Antibody recognition of a Microvirus nonstructural protein

A phenylalanine at the end of a loop, just ahead of a helix, marks this site on a nonstructural protein from Microvirus sp. The binder is an antibody Fv. All structures here are computed, and every outcome is a prediction drawn from a modeled interface rather than a measurement.

Target sequence: MKLKLFVVYDAKTESYGVPFFRDFTANAIREWAEVASNKSDKQNQIAKFPADFNLFEIGSFEQATGSLEIYEAKYSLGLASEHVKQDLVPQN

Starting design: VH: EVQLQQSGAELVKPGASVKLSCTASGFTFTHHNIHWVKQRPEQGLEWIGRIFPEEGGARYDPKFQGKATITADTSSNSAYLQVSSLTSEDTAVYYCARNKPESYAFLYWGQGTSVTVSS VL: DIQMTQTTSSLSASLGDRVTISCRASQDIDDYLNWYQQKPDGTVKLLIYYASNLESGVPSRFSGSGSGTDYSLTISNLEQEDVATYFCQQSADEPFTFGGGTKLEIK

In silico complex, binder last:
């Protein structure tokens, strides 16, 4: 019933993208890792420059009451570069 | 190799504070969330909170707000947990941990620091 | 807060047995469920993440299953080195919460 609210900060443009909701913080992390790792999409600036983008959780929305809470701080979930899946074991 | 090395055991008096350290190696410390987990004797594990060192902000389980303070020092690649106003309930082993890239499953764990609160 | 329950606090089994450890969440956690092994010396190791994904380097005799609110860890062909306490953890939402643990002993 309580959705979580997220934004992405772009350090090169010094601005935040459009806020979005997810059911769980874990959904945002999983999606962040997928976006950060998708090099095949040449228009994907996050995968192209992952150290420039930071994912923050900034609030919640209670669906039962319609109440929106914005936290006093933005809580970083990490840079996209730290969510890129990397294979530490060489392939045979 | 990723390692989290924790400070040594502490014997402390009620009402005092203790500050535990977790020193990271083998990864870029400033770019990873560091978590703290408490384990009281004969009890389960409790997540205390986490910090993202580059941005400095910490987030806590509400039950530890005011009791625990999580900080980081990027020059020493270390995260810290301070536990204040110690009581017998704070006697525990405290772990630091780092999560996986795609989830908050804790892949890397420190060895734990034992804190004993005794009069 | 999402509460995690492991109703079995201790379990005794023989070498070569198959054992199953249960974990229940207080609400649907969409498979954001992890399993940890804590050895008697206090060493903690991730076994399973996202309900059923085996972590690299973990023996294949460990497996995870379940969905929604009900999850299980299965250890097949039990070995002496499996003597440990096993914890489930939800990682869907903060505060991340753990089950009370299940201590496994070999008789």
């Amino acid at each position: 019933m309580k959705l979580k609210l997220f934004v992405v900060y772009d350090a090169k443009t010094e601005s935040y993208g459009v806020p979005f909701f997810r059911d769980f913080t874990a959904n945002a992390i999983r999606e962040w890792a997928e976006v950060a790792s998708n090099k095949s999409d040449k228009q994907n600036q996050i995968a192209k420059f992952p150290a420039d983008f930071n994912l923050f959780e900034i609030g919640s929305f209670e669906q039962a009451t319609g109440s929106l809470e914005i936290y006093e701080a933005k809580y970083s979930l990490g840079l996209a570069s730290e969510h890129v899946k990397q294979d530490l074991v060489p392939q045979n | 190799e990723v390692q989290l090395q924790q400070s040594g055991a502490e014997l402390v008096k009620p009402g005092a504070s203790v500050k535990l350290s977790c020193t990271a190696s083998g990864f870029t410390f400033t770019h990873h969330n560091i978590h703290w987990v408490k384990q009281r004797p004969e009890q389960g594990l409790e997540w205390i909170g986490r910090i993202f060192p580059e941005e400095g902000g910490a987030r806590y389980d509400p039950k530890f707000q005011g009791k625990a303070t999580i900080t980081a020092d990027t020059s020493s690649n270390s995260a810290y947990l301070q536990v204040s106003s110690l009581t017998s309930e704070d006697t525990a082993v405290y772990y630091c941990a780092r999560n996986k890239p795609e989830s908050y499953a804790f892949l890397y764990w420190g060895q734990g620091t034992s804190v004993t609160v005794s009069s | 807060d999402i509460q995690m329950t492991q109703t079995t606090s201790s379990l005794s089994a023989s070498l070569g047995d198959r054992v199953t450890i249960s974990c229940r969440a207080s609400q649907d956690i969409d498979d954001y469920l992890n399993w940890y092994q804590q050895k008697p010396d206090g060493t903690v190791k991730l076994l399973i993440y996202y309900a059923s994904n085996l972590e690299s380097g973990v023996p294949s005799r460990f497996s995870g299953s379940g969905s929604g609110t009900d999850y299980s860890l299965t250890i097949s062909n039990l070995e002496q080195e499996d003597v440990a306490t096993y914890f489930c953890q939800q990682s869907a939402d903060e505060p991340f919460t753990f089950g009370g643990g299940t201590k496994l002993e070999i008789k």

Binder residues are labeled heavy or light and numbered sequentially along each chain; unlabeled residues belong to the target. The starting design is the first running best.

Design 1. The substitutions are heavy F52G, heavy R59F, heavy P101I and light Y32I. Heavy F52 rests on S76 and G78, heavy R59 pairs with E57 and contacts Y71 and Y75, heavy P101 meets H83, and light Y32 lies against A26 and N27. So edited, the binder is predicted to bind far less strongly. No reliable pose emerges. Two rings and a salt bridge go at once, so the cost cannot be apportioned.

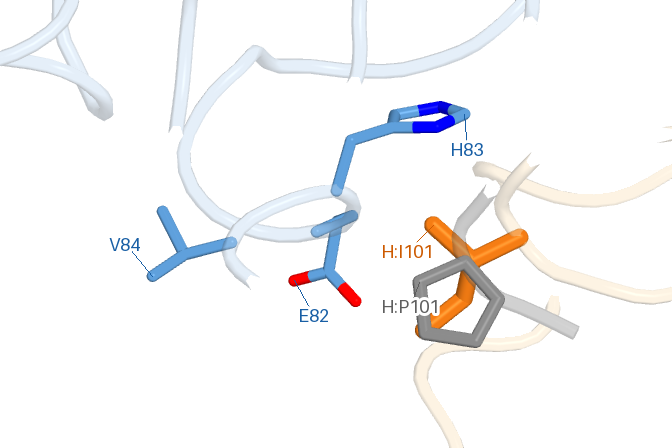
Heavy P101I beside E82, H83 and V84, with the old side chain gray, the new one orange and target residues blue. Here and below, any dashes link polar atoms that lie close in one sampled model; the text counts only contacts that most of the models share.

Design 2. Heavy R59G, heavy E102D, light Y32W and light D93S come together. Heavy R59 pairs with E57, heavy E102 grazes I29, R30 and A33, light Y32 hydrogen-bonds to N27, and light D93 engages K4, F24 and T25. The binder bearing them is predicted to underperform the running best by far. Its placement is uncertain. Glycine and serine cannot form the salt bridges to E57 and K4, a plausible cause.

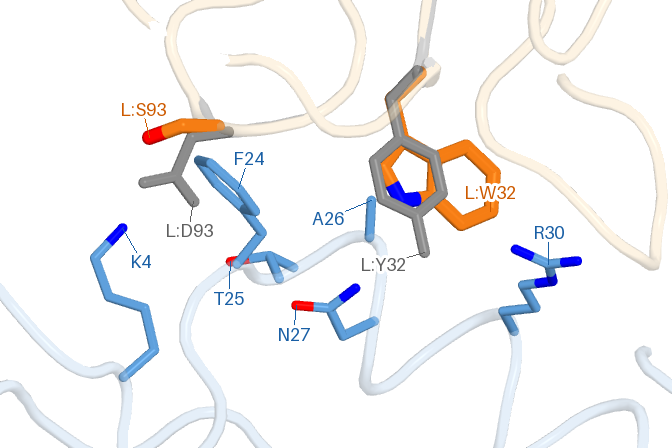
Light Y32W and light D93S, overlaid on the earlier pose, near K4, F24, T25 and N27.

Design 3. Heavy E102V and heavy S103T alter CDR-H3, where heavy E102 only brushes I29, R30 and A33, and heavy S103 brushes I29. Under this variant, modeled interaction with the target is strongly favored, and it becomes the running best. Heavy V102 contacts A33 and K85 and hydrogen-bonds to H83 through its backbone; heavy T103 makes no lasting contact. Heavy Y104 gains a bond to the L77 backbone, while some contacts with E82 and N54 lapse. Removing a charge beside nonpolar I29 and A33 probably helps, though neither substitution is tested alone.

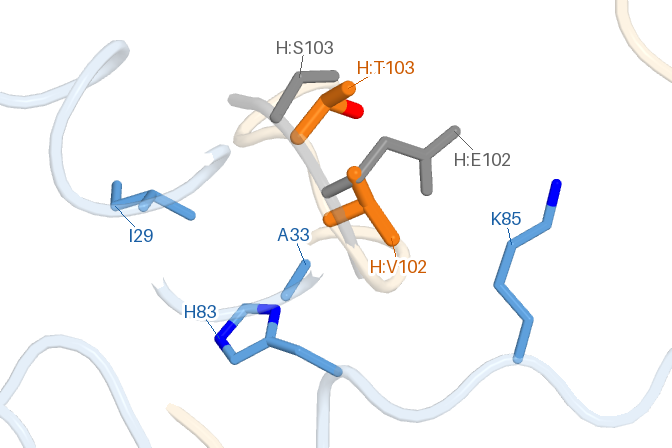
Heavy E102V and heavy S103T with I29, A33, H83 and K85.

Design 4. Heavy H32Q replaces a ring lying against E82, and heavy F52Y adds a hydroxyl to the ring over S76 and G78. The pair greatly weakens predicted affinity. Heavy Q32 hydrogen-bonds to E82, and heavy Y52 keeps the phenylalanine's contacts, so the contacts do not explain the loss.

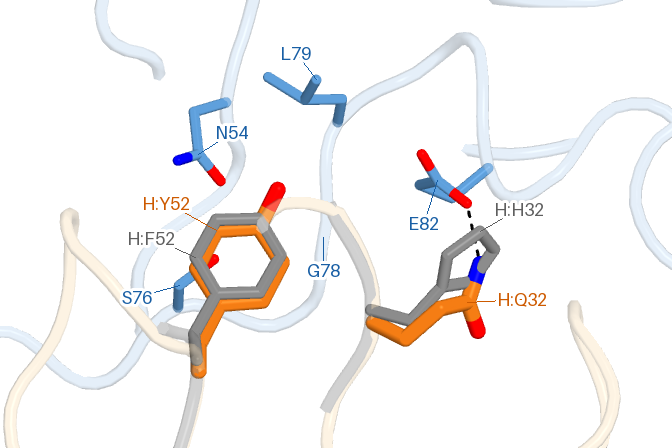
Heavy F52Y and heavy H32Q with S76, G78 and E82.

Design 5. Light Y50N replaces a tyrosine that leans on and hydrogen-bonds to R30. Light A92V enlarges a residue that touches F24 and bonds backbone to backbone with T25 and A26. If tested, this design is expected to come out behind the running best. Light N50 loses R30, light V92 keeps F24 and A26 but loses T25, and neighboring contacts with F24 and N27 lapse. Asparagine is probably too short, and branched valine may disturb the close backbone approach.

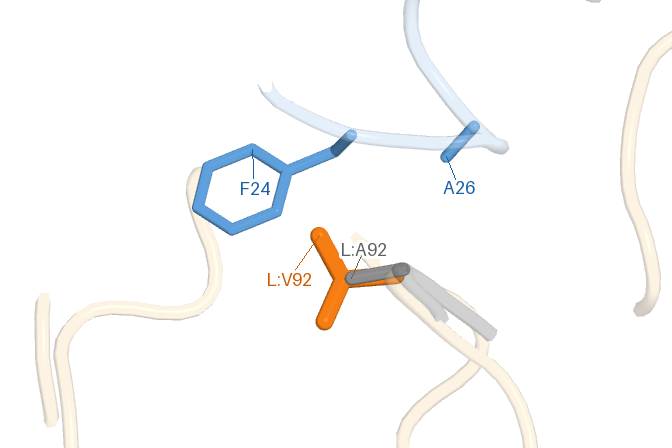
Light A92V beside F24 and A26.

Design 6. Heavy N33T replaces a hydrogen-bond partner of the S76 backbone, and heavy F52L replaces the ring over S76 and G78. With these substitutions, the binder is predicted to bind much less strongly. Heavy T33 bonds to E82 instead, heavy L52 shifts to G78 and L79, and heavy R59 loses its bond to Y71. Both new residues abandon S76, suggesting that contacts farther along are poor compensation.

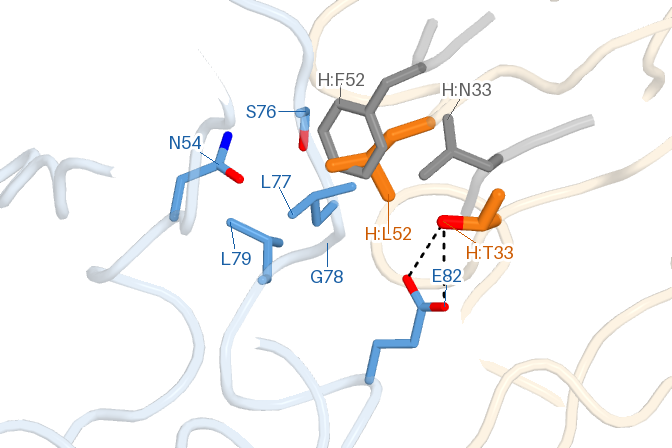
Heavy F52L and heavy N33T with S76, G78, L79 and E82.

Design 7. The substitutions are heavy F52Y, heavy G57V, heavy K100R and light D30E. Heavy F52 covers S76 and G78, light D30 touches F24, and heavy G57 and heavy K100 have no stable partner. The binder bearing them is predicted to outperform the running best, and replaces it. Heavy Y52 stays on S76, heavy V57 reaches Y75, and heavy R100 remains unengaged. Light E30 keeps F24 and adds a hydrogen bond to N27, despite nearby acidic D23. The added reach to Y75 and N27 may explain the gain; heavy F52Y, also present in design 4, cannot be credited by itself.

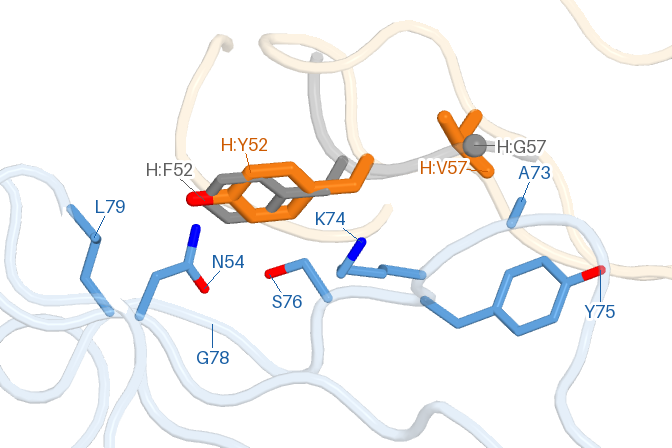
Heavy F52Y and heavy G57V with Y75, S76 and G78.

Design 8. Heavy F27Y changes a residue with no regular target contact, and heavy R50M replaces an arginine bonded to the S76 backbone. Under this variant, modeled interaction is strongly disfavored. No dependable pose is found. Methionine cannot donate the arginine's hydrogen bond, a likely cost, though an indirect effect of heavy Y27 remains possible.

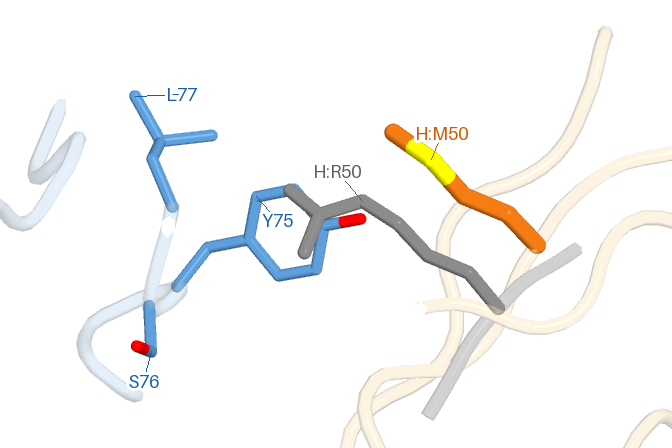
Heavy R50M beside Y75, S76 and L77.

Design 9. Heavy R50M, at the bond to S76, is now paired with light A92W, where alanine touches F24 and bonds to the A26 backbone. These substitutions sharply weaken predicted affinity. The complex is again poorly defined. Besides the missing donor, tryptophan probably crowds a place where the two backbones meet.

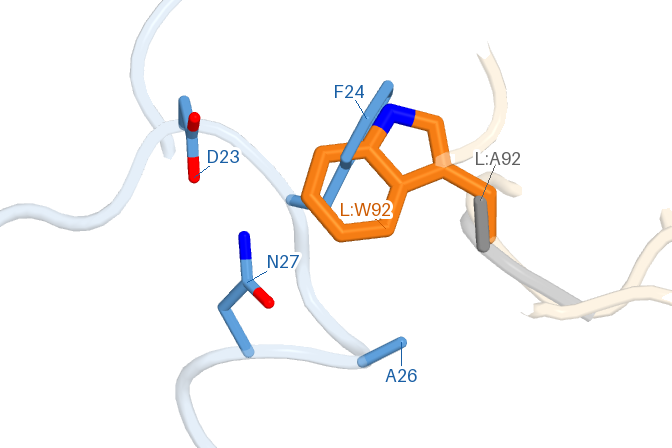
Light A92W, overlaid on the earlier pose, near D23, F24, A26 and N27.

Design 10. Heavy E55D shortens a side chain resting on F56. Heavy V102A trims a residue that touches A33 and bonds through its backbone to H83. If tested, this design should come out ahead by prediction, and it becomes the running best. Heavy D55 only skims F56, K74 and S76, while heavy A102 gives up A33 but retains the H83 bond. Reduced contact does not explain a gain; smaller side chains may simply let the loops settle more easily.

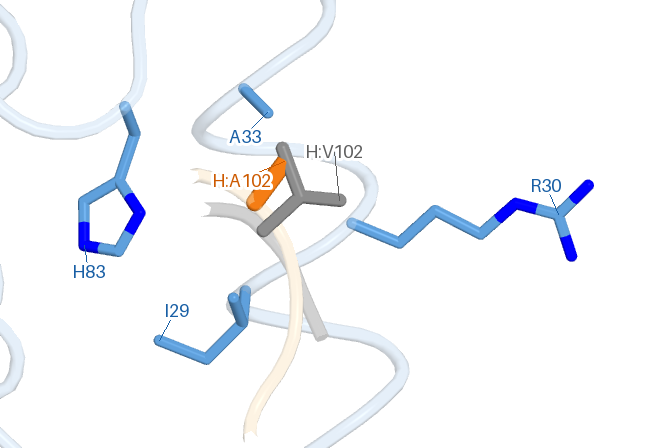
Heavy V102A with I29, R30, A33 and H83.

Design 11. Heavy H31N replaces a ring against L79 and E82, and heavy R50I replaces the donor to the S76 backbone. Edited this way, the binder is predicted to bind less strongly. Heavy N31 retains only L79, and heavy I50 has no settled contact. Heavy R59 also loses E57 and Y71, and light A92 loses T25. As with methionine, a nonpolar residue at heavy position 50 appears unable to anchor this region.

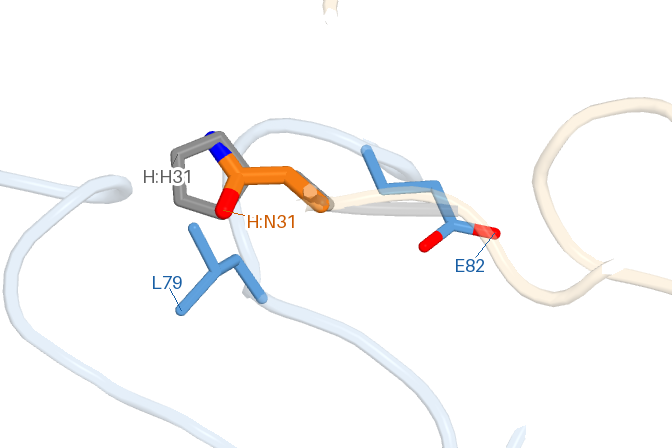
Heavy H31N beside L79 and E82.

Design 12. Heavy Y52H changes the ring over S76 and G78, and heavy A102V restores valine at the backbone bond to H83. The binder bearing both is predicted to underperform the running best. Heavy H52 touches only S76, while heavy V102 regains A33 and K85 and keeps the bond. The smaller, more polar ring may cover the strand less well, or the valine's bulk may be a burden, as design 10 also allows.

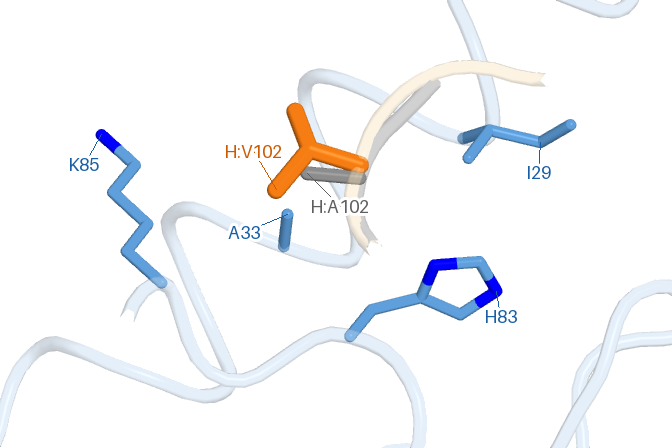
Heavy A102V with I29, A33, H83 and K85.

Design 13. Heavy Y104G removes a ring lying against I29 and L77. Light D93L replaces the aspartate that pairs with K4, touches F24 and hydrogen-bonds to T25. Under this variant, modeled interaction is heavily disfavored. No trustworthy arrangement results. Glycine presumably leaves a nonpolar patch uncovered, and leucine, though similar to aspartate in shape, offers neither charge nor side-chain hydrogen bonds.

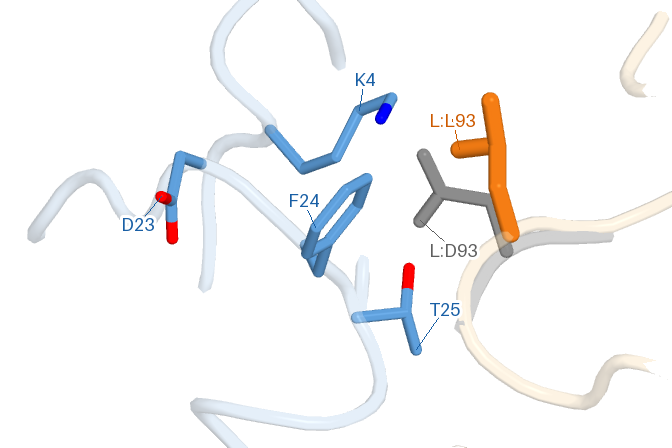
Light D93L, overlaid on the earlier pose, near K4, D23, F24 and T25.

Design 14. The substitutions are heavy Y52H, heavy D55Q, heavy R59Y and heavy N99L. Heavy Y52 covers S76 and G78, heavy D55 skims F56, K74 and S76, heavy R59 engages E57, Y71 and Y75, and heavy N99 grazes H83. Together they greatly weaken predicted affinity. Heavy Q55 bonds to the K74 and S76 backbones, but heavy H52 keeps only S76, heavy Y59 keeps only Y75, and heavy L99 is disengaged. Contacts with H83, L77 and R30 also lapse. The new bonds apparently cannot offset these losses, including the salt bridge.

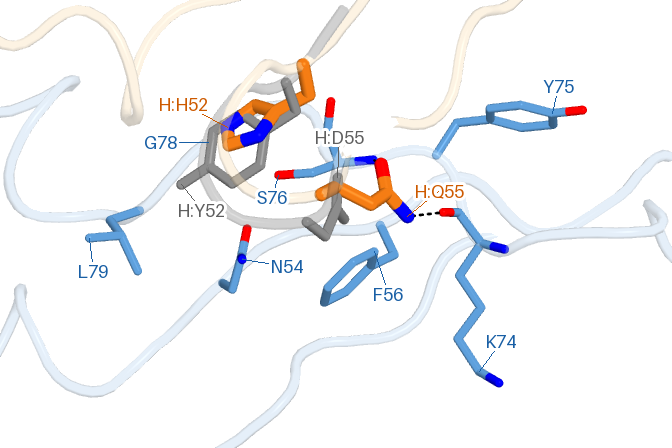
Heavy D55Q and heavy Y52H with F56, K74, S76 and G78.

Design 15. Heavy R59N replaces the partner of E57, Y71 and Y75, and light A92V enlarges the alanine beside F24, T25 and A26. If tested, this design is expected to finish far behind the running best. Its pose is unresolved. Short, neutral asparagine cannot form the salt bridge, and valine may again obstruct the backbone pairing.

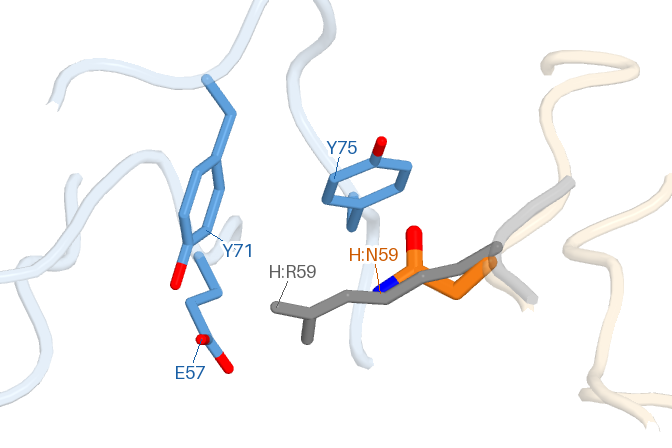
Heavy R59N, overlaid on the earlier pose, near E57, Y71 and Y75.

Design 16. Heavy Y52F removes the hydroxyl from the ring over S76 and G78, and light A92R places a long cation where alanine meets F24, T25 and A26. So edited, the binder is predicted to bind far less strongly. No convincing pose forms. Phenylalanine is accommodated in earlier designs, so suspicion falls mainly on the bulk and charge of light R92.

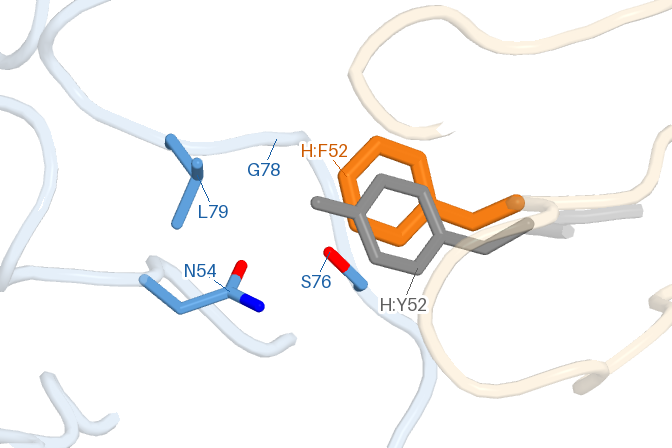
Heavy Y52F, overlaid on the earlier pose, near N54, S76, G78 and L79.

The best overall is design 10, which has a confidently modeled interface and is predicted to bind far better than the start. It carries heavy F52Y, E55D, G57V, K100R, E102A and S103T, together with light D30E.

Final design: VH: EVQLQQSGAELVKPGASVKLSCTASGFTFTHHNIHWVKQRPEQGLEWIGRIYPEDGVARYDPKFQGKATITADTSSNSAYLQVSSLTSEDTAVYYCARNRPATYAFLYWGQGTSVTVSS VL: DIQMTQTTSSLSASLGDRVTISCRASQDIEDYLNWYQQKPDGTVKLLIYYASNLESGVPSRFSGSGSGTDYSLTISNLEQEDVATYFCQQSADEPFTFGGGTKLEIK

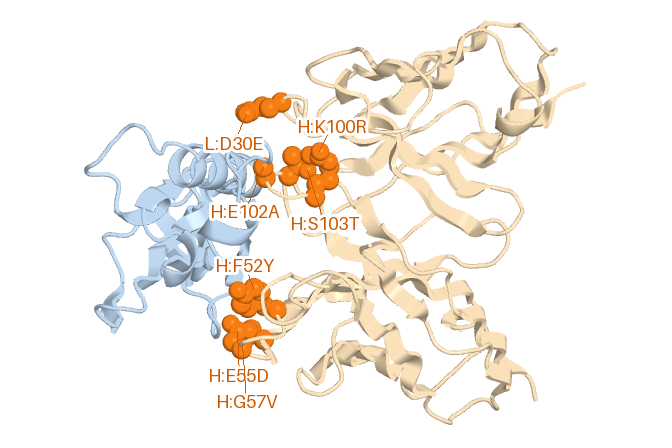
The whole final complex, with the target pale blue, the binder pale orange and side chains that differ from the start as orange spheres.

Although substitutions are never tested singly, the predictions favor a consistent arrangement. Around F24, they favor a small residue at light A92, letting its backbone pair with T25 and A26, and an acid at light D93 for K4 and T25. Light Y32 and light Y50 supply rings and hydrogen bonds to N27 and R30, and light E30 also reaches N27.

Along the target's strands, they favor heavy R59 opposite E57 and Y71, hydrogen-bond donors at heavy R50 and heavy N33 for the S76 backbone, a six-membered ring at heavy position 52, and valine at heavy position 57 against Y75. Heavy Y104 covers I29 and L77, heavy H31 and heavy H32 face E82, and a small uncharged residue at heavy position 102 accompanies the backbone bond to H83.

The predictions disfavor designs that enlarge light A92, neutralize heavy R50, heavy R59 or light D93, or strip away the aromatic rings. An added hydrogen bond or contact is not, by itself, a sign of better predicted binding.